A proline set within a helix, its ring flanked by small and nonpolar side chains, was the most distinctive residue of the site on this target, a bacterial SnoaL-like domain-containing protein. The binder was a 92-residue minibinder that faced the site with its second and third helices and the loop between them. Every structure and binding effect described here was computed, not measured.

Target sequence: MTAPTPARPAVVEAWHRVVEHRDLAALDALVADDAVFSSPAVFTPQEGKPKVLAYLGAALNVFDGTGFRYVEEWYGDRSAVLEFATELDGIHVNGIDLIHWNDRDQITSFKVMVRPVKGLQALIPLMAAQLSQS

Starting binder: SRIMRQFEEVFSRIDNLIAEYKKLTSPRGKELLSDLKNQRKFLKAALKTYKKIEKNGKSKNGDEVIELIEGFNELALDYLDEAQAALDELQQ

Predicted complex (target, then binder):
């Protein structure tokens, strides 16, 4: 007898559909009004749904066509860690998305951590360019 | 501005390092040269974004973009310190 594989939380499943389809309307519905985004590049969190949508939308565009993939996932009661890997101009980028949600299945915190330093250096200008486009 | 002075410093240092690394033929020297050229490409992209914000005045997400660019320049300076140290070792 083997232990069953943990079921993927509904929020994580919805997030995967957003990533796969780049569905911005679904992303808007998935994010709480008071959500916070924490960038791998700066300490100060970005507060509020408009900023969270801007950062996540920018990330979806930056990673489009880069071979972006989730490689492992861990689940808490209302949280998850999703490890990802990709390449930006031949530079390896490896990181995690640490996601928390409320009891209404809306994301309240999205924190990204990235390694190695060269991967972060490749990522920042691309994010800055996307965020500068309104 | 402070950010433009940072860019001027980073561009000056990276161009000097690229010139020195071009004189090296070892595999490690060539690898680090490739890394420096990538860093210069990233630096150029960051500067282009900064100048667009400066030219157009405050734009949507402007404060957030400036904070990202400041962090990028700090990381670039640290990277260039490491590249200089590696150059010094390779020239011994």
């Amino acid at each position: 007898m083997t232990a069953p594989t943990p079921a993927r939380p509904a929020v994580v499943e919805a997030w995967h559909r957003v990533v796969e389809h780049r569905d911005l309307a679904a992303l808007d519905a998935l994010v709480a009004d008071d959500a916070v985004f924490s960038s791998p590049a700066v300490f100060t969190p970005q507060e509020g749904k408009p900023k969270v949508l801007a950062y996540l939308g920018a990330a979806l565009n930056v990673f489009d066509g880069t071979g972006f993939r989730y490689v492992e996932e861990w689940y808490g009661d209302r949280s998850a860690v999703l490890e990802f890997a990709t390449e930006l101009d031949g530079i390896h980028v490896n990181g995690i998305d640490l996601i928390h949600w409320n009891d209404r299945d809306q994301i309240t915190s999205f924190k990204v951590m990235v390694r190695p330093v060269k991967g972060l250096q490749a990522l920042i200008p691309l994010m800055a360019a996307q965020l500068s486009q309104s | 501005s402070r950010i433009m002075r940072q860019f001027e410093e980073v561009f000056s240092r990276i161009d000097n390092l690229i010139a020195e690394y071009k004189k090296l033929t070892s595999p490690r020297g060539k690898e680090l040269l490739s890394d420096l050229k990538n860093q210069r490409k990233f630096l150029k992209a960051a500067l282009k974004t900064y100048k667009k914000i400066e030219k157009n005045g405050k734009s949507k997400n402007g404060d957030e973009v400036i904070e990202l660019i400041e962090g990028f320049n700090e990381l670039a300076l640290d990277y260039l310190d490491e590249a200089q140290a590696a150059l010094d070792e390779l020239q011994q």

Each variant was compared with the working design, meaning the best binder up to that point, initially the starting sequence.

Predicted binding strength for the F42Y/T49I variant seemed level with the working design. On helix 2, Tyr42 kept the phenylalanine's contacts with target Ile91 and Ala122 and added Gln121, while Ile49 reached target Ala129 as well as Ala128. New hydrogen bonds also appeared elsewhere, but extra contacts did not add up to a gain, and neither swap was kept.

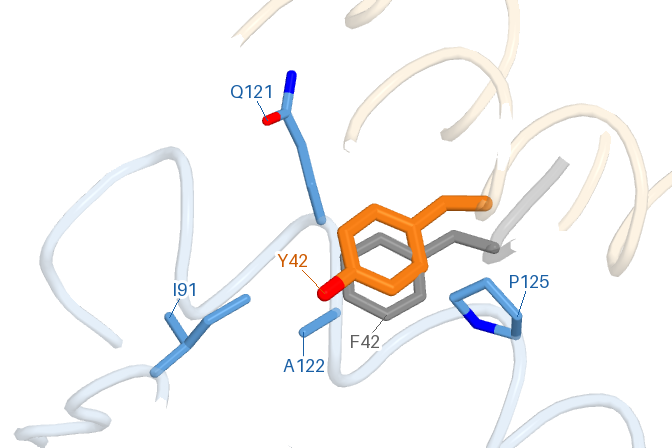
F42Y, with the old side chain in gray, the new one in orange, and target Ile91, Gln121, Ala122 and Pro125 in blue. Throughout, dashed lines are the polar contacts of just the one model drawn; the text goes by what most predictions agree on, which may be fewer bonds.

What happened to predicted binding with A46D was that it went down. Ala46 on helix 2 had only grazed target Pro125, and with aspartate there the binder could not be placed reliably. A carboxylate was probably costly beside a nonpolar ring that offered it no hydrogen bond.

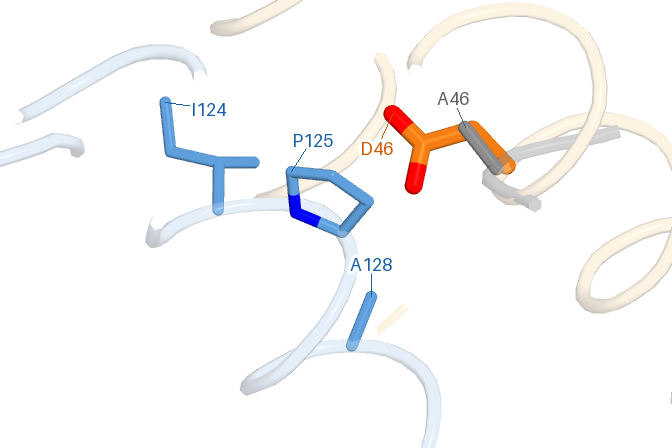
A46D beside target Ile124, Pro125 and Ala128.

Following E67Y, modelled binding to the target was essentially unaltered. Glu67 on helix 3 had rested against target Val42. Tyrosine did too, and also formed hydrogen bonds with target Thr44. Such bonds may merely replace those made with water, and the glutamate stayed.

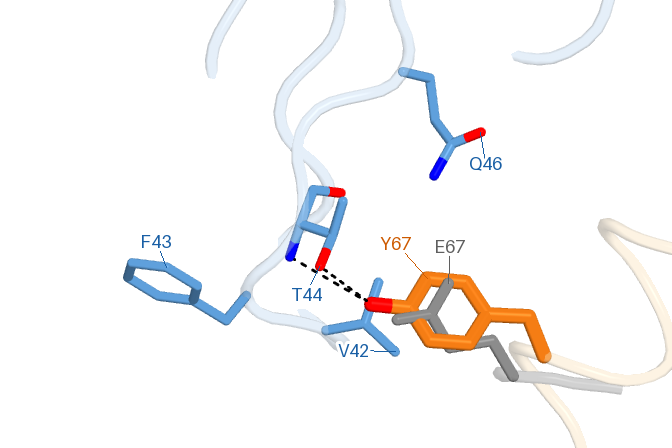
E67Y with target Val42, Phe43, Thr44 and Gln46.

F42S/E64P was a probable impairment to binding, as computed, and gave no dependable model of the complex. Serine removed the ring that had met target Ile91 and Ala122. Proline removed Glu64's salt bridge to target Lys51 and may have distorted helix 3. Either swap could have been responsible.

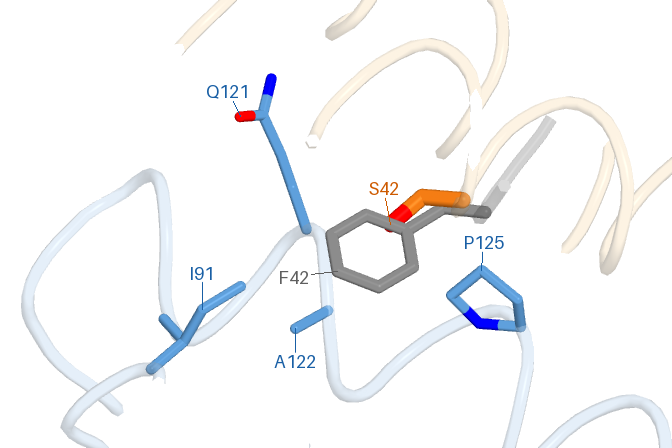
F42S among target Ile91, Gln121, Ala122 and Pro125.

Introducing A46L/K52I into the binder sharply decreased its predicted affinity. Both helix 2 residues had made only glancing contact, Ala46 with target Pro125 and Lys52 with target Ser132 and Gln133. Leucine may have crowded the proline, but the variant's placement was uncertain and the swaps were not separated.

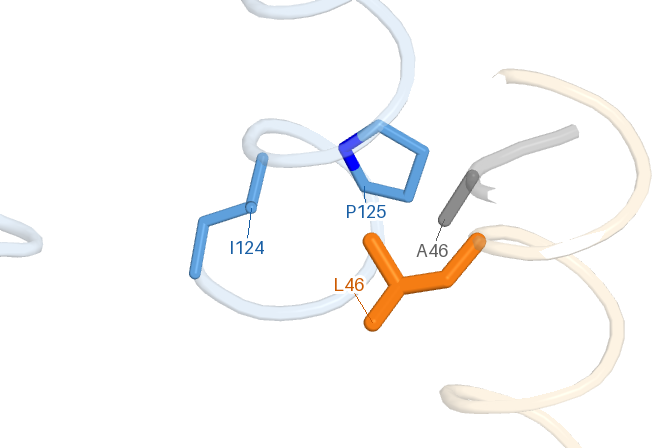
A46L next to target Ile124 and Pro125.

As for K41Y/L68I, the binder was predicted to end up binding far worse, with no trustworthy docked arrangement. Lys41 on helix 2 had formed a salt bridge with target Asp89, and Leu68 on helix 3 had nestled among target Val42, Ile124 and Ala128. Losing the charge or moving the side-chain branch closer to the backbone could each have hurt.

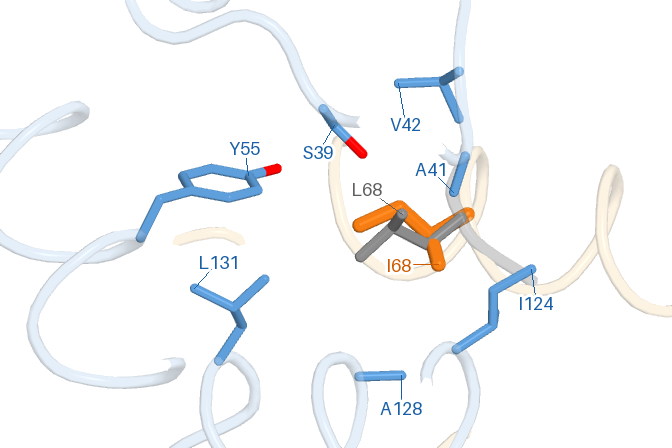
L68I amid target Val42, Tyr55, Ile124, Ala128 and Leu131.

Predicted binding strength for the A45E/E64L variant seemed higher than for the working design. On helix 2, Glu45 leaned on target Pro125, which alanine had scarcely reached. Leu64 exchanged glutamate's contacts with target Lys51 and Tyr55 for one with Gln46, and binder Val65 slipped off target Ala128. These shifts did not clearly explain the gain or assign it to either swap. The pair became part of the working design.

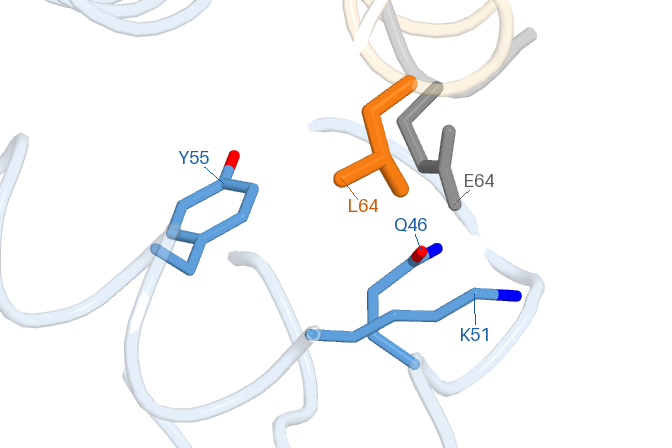
E64L with target Gln46, Lys51 and Tyr55.

With F42I, what happened to computed binding was that it fell. Phe42 had spanned target Ile91, Gln121 and Ala122, whereas isoleucine met Ala122 and Pro125. Binder Lys41 also lost its salt bridge to target Asp89. The shorter side chain apparently could not reach the target strand bearing Ile91, and added contacts elsewhere did not compensate.

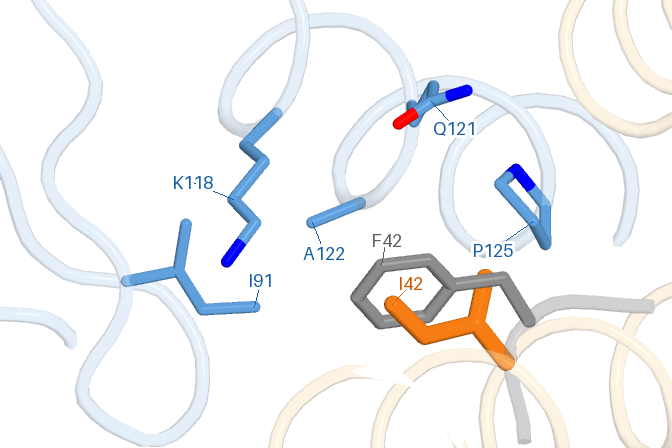
F42I near target Ile91, Gln121, Ala122 and Pro125.

Following K60L, expected binding was about the same. Lys60 in the binder's loop had lain against target Ser134, while leucine found no lasting partner. That contact seemed to contribute little, and the swap was not carried forward.

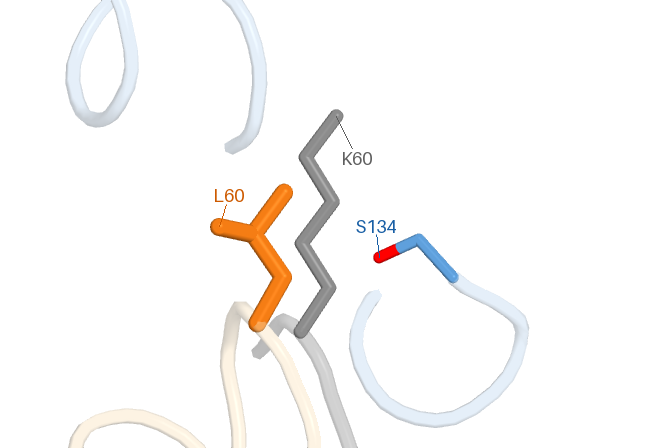
K60L beside target Ser134.

For F42T on the target, the prediction was probable impairment. Threonine merely brushed target Pro125 in place of the ring's contacts with Ile91, Gln121 and Ala122, and binder Leu68 lost touch with target Ala128. As with isoleucine, a short branched side chain seemed a poor substitute for a broad aromatic one.

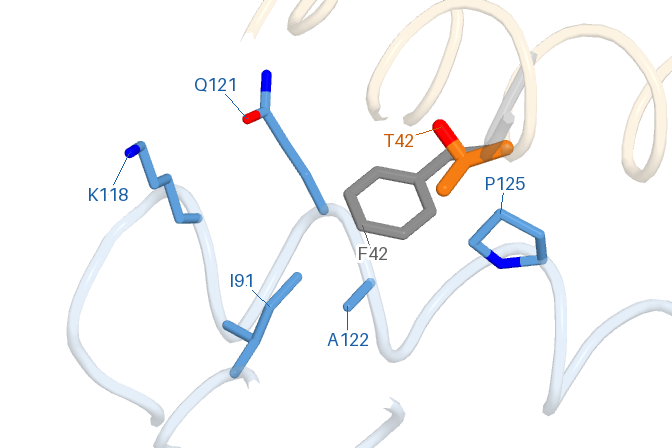
F42T with target Ile91, Gln121, Ala122 and Pro125.

Introducing D35Y/V65D greatly decreased the binder's predicted affinity and left its position on the target unresolved. Tyrosine removed the charge that had paired Asp35 on helix 2 with target Lys118. Aspartate put a charge on helix 3 where Val65 had met target Leu131 and Ser132. Both a broken ion pair and a buried charge were plausible causes.

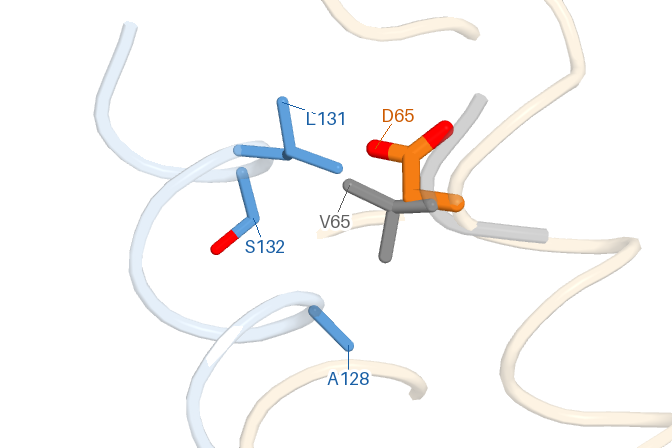
V65D facing target Ala128, Leu131 and Ser132.

As for V65A, the binder ended up binding far better in the prediction, and the swap joined the working design. Alanine kept valine's contacts with target Leu131 and Ser132 and, although smaller, also met Ala128. Its neighbors shifted: binder Leu64 moved from target Gln46 to Lys51, and binder Asn61 traded a hydrogen bond to the target Leu131 backbone for contact with Ser134. Trimming the side chain probably let the helices settle closer, and alanine also favors helix formation more than valine does.

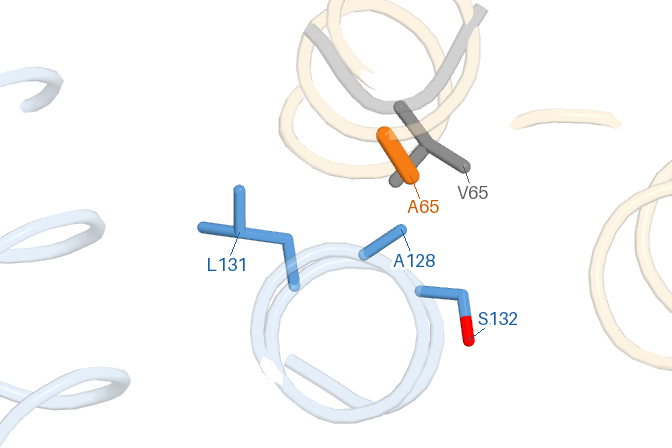
V65A facing target Ala128, Leu131 and Ser132.

Modelled binding strength for the L64H variant seemed far lower than for the working design. Leu64 had been lying against target Lys51, Tyr55 and Leu131. Histidine kept Lys51 and Tyr55 and gained a hydrogen bond to target Gln46, but lost Leu131. The polar bond apparently could not repay the loss of nonpolar packing.

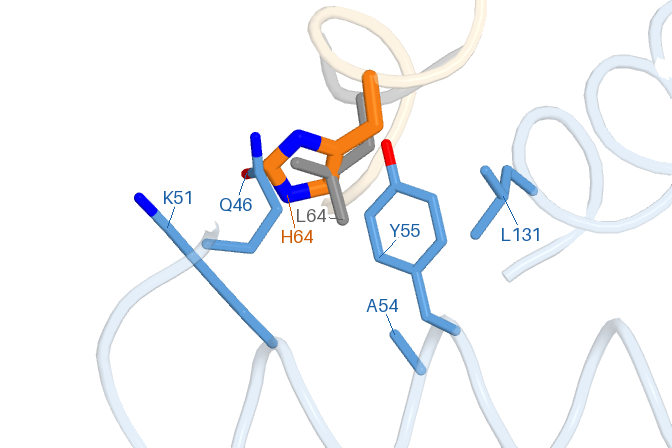
L64H among target Gln46, Lys51, Tyr55 and Leu131.

What happened to predicted binding with A65T/G71E was that it dropped steeply. Thr65 kept target Ala128 and hydrogen-bonded to the Ser132 backbone, but lost Leu131. Farther along helix 3, Glu71 pressed on target Ala41 and Val42, where glycine had hardly made contact. Binder Ala46, Thr49 and Ile53 all lost contacts, suggesting that bulk from either swap had levered helix 2 away.

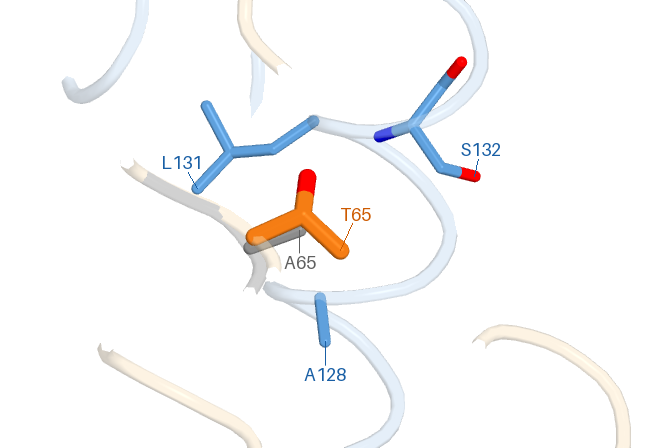
A65T with target Ala128, Leu131 and Ser132.

Following D35Q, computed binding to the target was reduced. Glutamine made no stable contact in place of the salt bridge to target Lys118, and binder Leu75 parted from target Leu120. This single swap suggested that the negative charge mattered and that polarity alone was not enough.

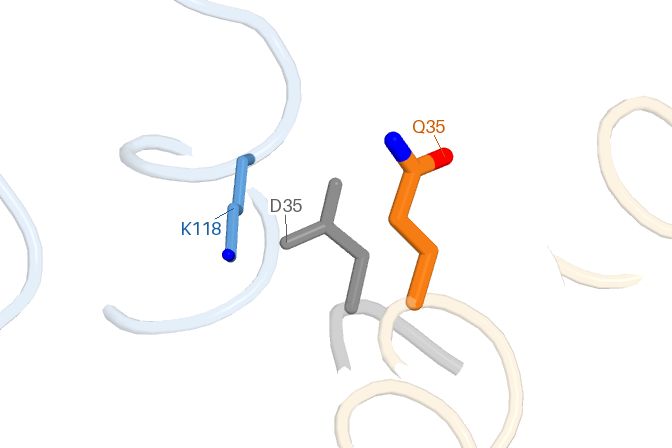
D35Q opposite target Lys118.

E67N on the target was predicted to be a probable wash. Asparagine stayed against target Val42 but gave up glutamate's hydrogen bond to target Gln46. Together with the tyrosine result, this marked position 67 as tolerant, and Glu67 remained.

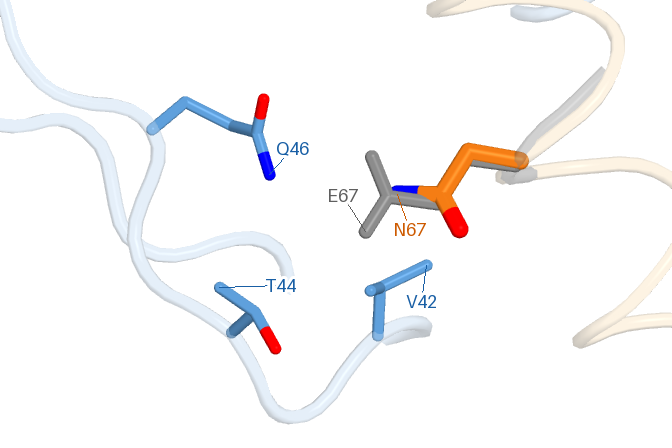
E67N near target Val42, Thr44 and Gln46.

Introducing Q39L into the binder greatly increased its predicted affinity, and the working design took up the swap. Gln39 on helix 2 had both touched and hydrogen-bonded to target Gln121, and leucine kept only the packing. Binder Tyr79 gained contact with target Val117, while binder Ala46, Thr49 and Leu75 gave up contacts. Leucine may have been cheaper to bury than an amide, though the contacts alone did not explain so large a gain.

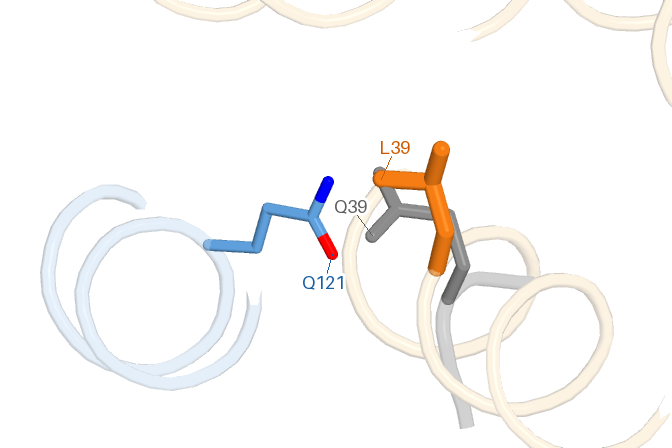
Q39L beside target Gln121.

As for S59G/E70K, the binder was expected to bind about as well as before, and neither swap was kept. In the loop, glycine lost Ser59's hydrogen bonds to the backbone of target Ser132 and Ser134, and binder Lys60 and Asn61 lost contacts with Ser134. Position 70 on helix 3 had no steady partner with either charge. Renewed contacts of binder Ala46 with target Pro125 and binder Thr49 with target Ala128 may have offset the losses.

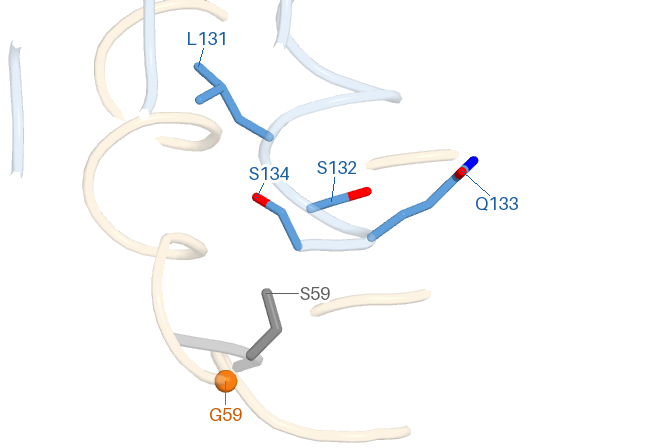
S59G alongside target Leu131, Ser132, Gln133 and Ser134.

The best design overall carried Q39L/A45E/E64L/V65A. It was predicted to bind far better than the start, with a confidently modelled interface.

Final binder: SRIMRQFEEVFSRIDNLIAEYKKLTSPRGKELLSDLKNLRKFLKEALKTYKKIEKNGKSKNGDLAIELIEGFNELALDYLDEAQAALDELQQ

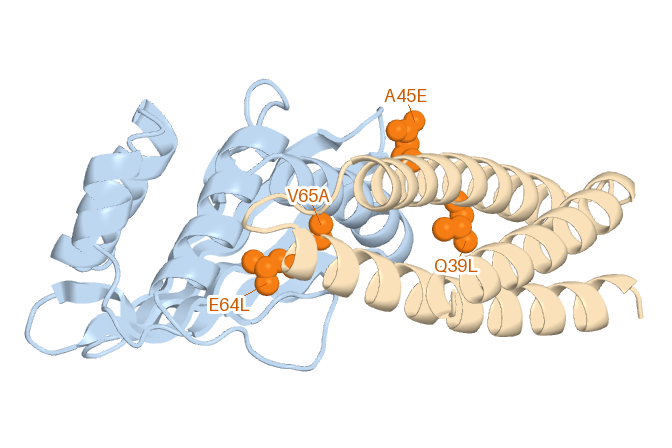
The whole final complex, with the target in pale blue, the binder in pale orange, and side chains that differ from the start as orange spheres.

Taken together, the predictions favored a mostly nonpolar binder face laid along the target helix around Pro125. On helix 2, they favored aspartate at position 35 opposite target Lys118, leucine at 39 against target Gln121, an aromatic ring at 42 reaching target Ile91 and Ala122, and alanine at 46. On helix 3, they favored leucine at 64 against target Tyr55 and Leu131, and a small alanine at 65 beside target Ala128. Binder Leu68, Phe72, Leu75 and Tyr79 completed the nonpolar face, though none was varied alone. Position 67 and loop positions 59 and 60 tolerated the swaps tried.

The predictions argued against shrinking the ring at 42, neutralizing 35, and placing aspartate at 46 or histidine at 64. Less firmly, since the evidence came from paired swaps, they warned against bulk at 46 or 71 and polar groups at 65. Extra hydrogen bonds were a poor guide to predicted affinity, and a close fit of suitably sized nonpolar side chains seemed to count for more.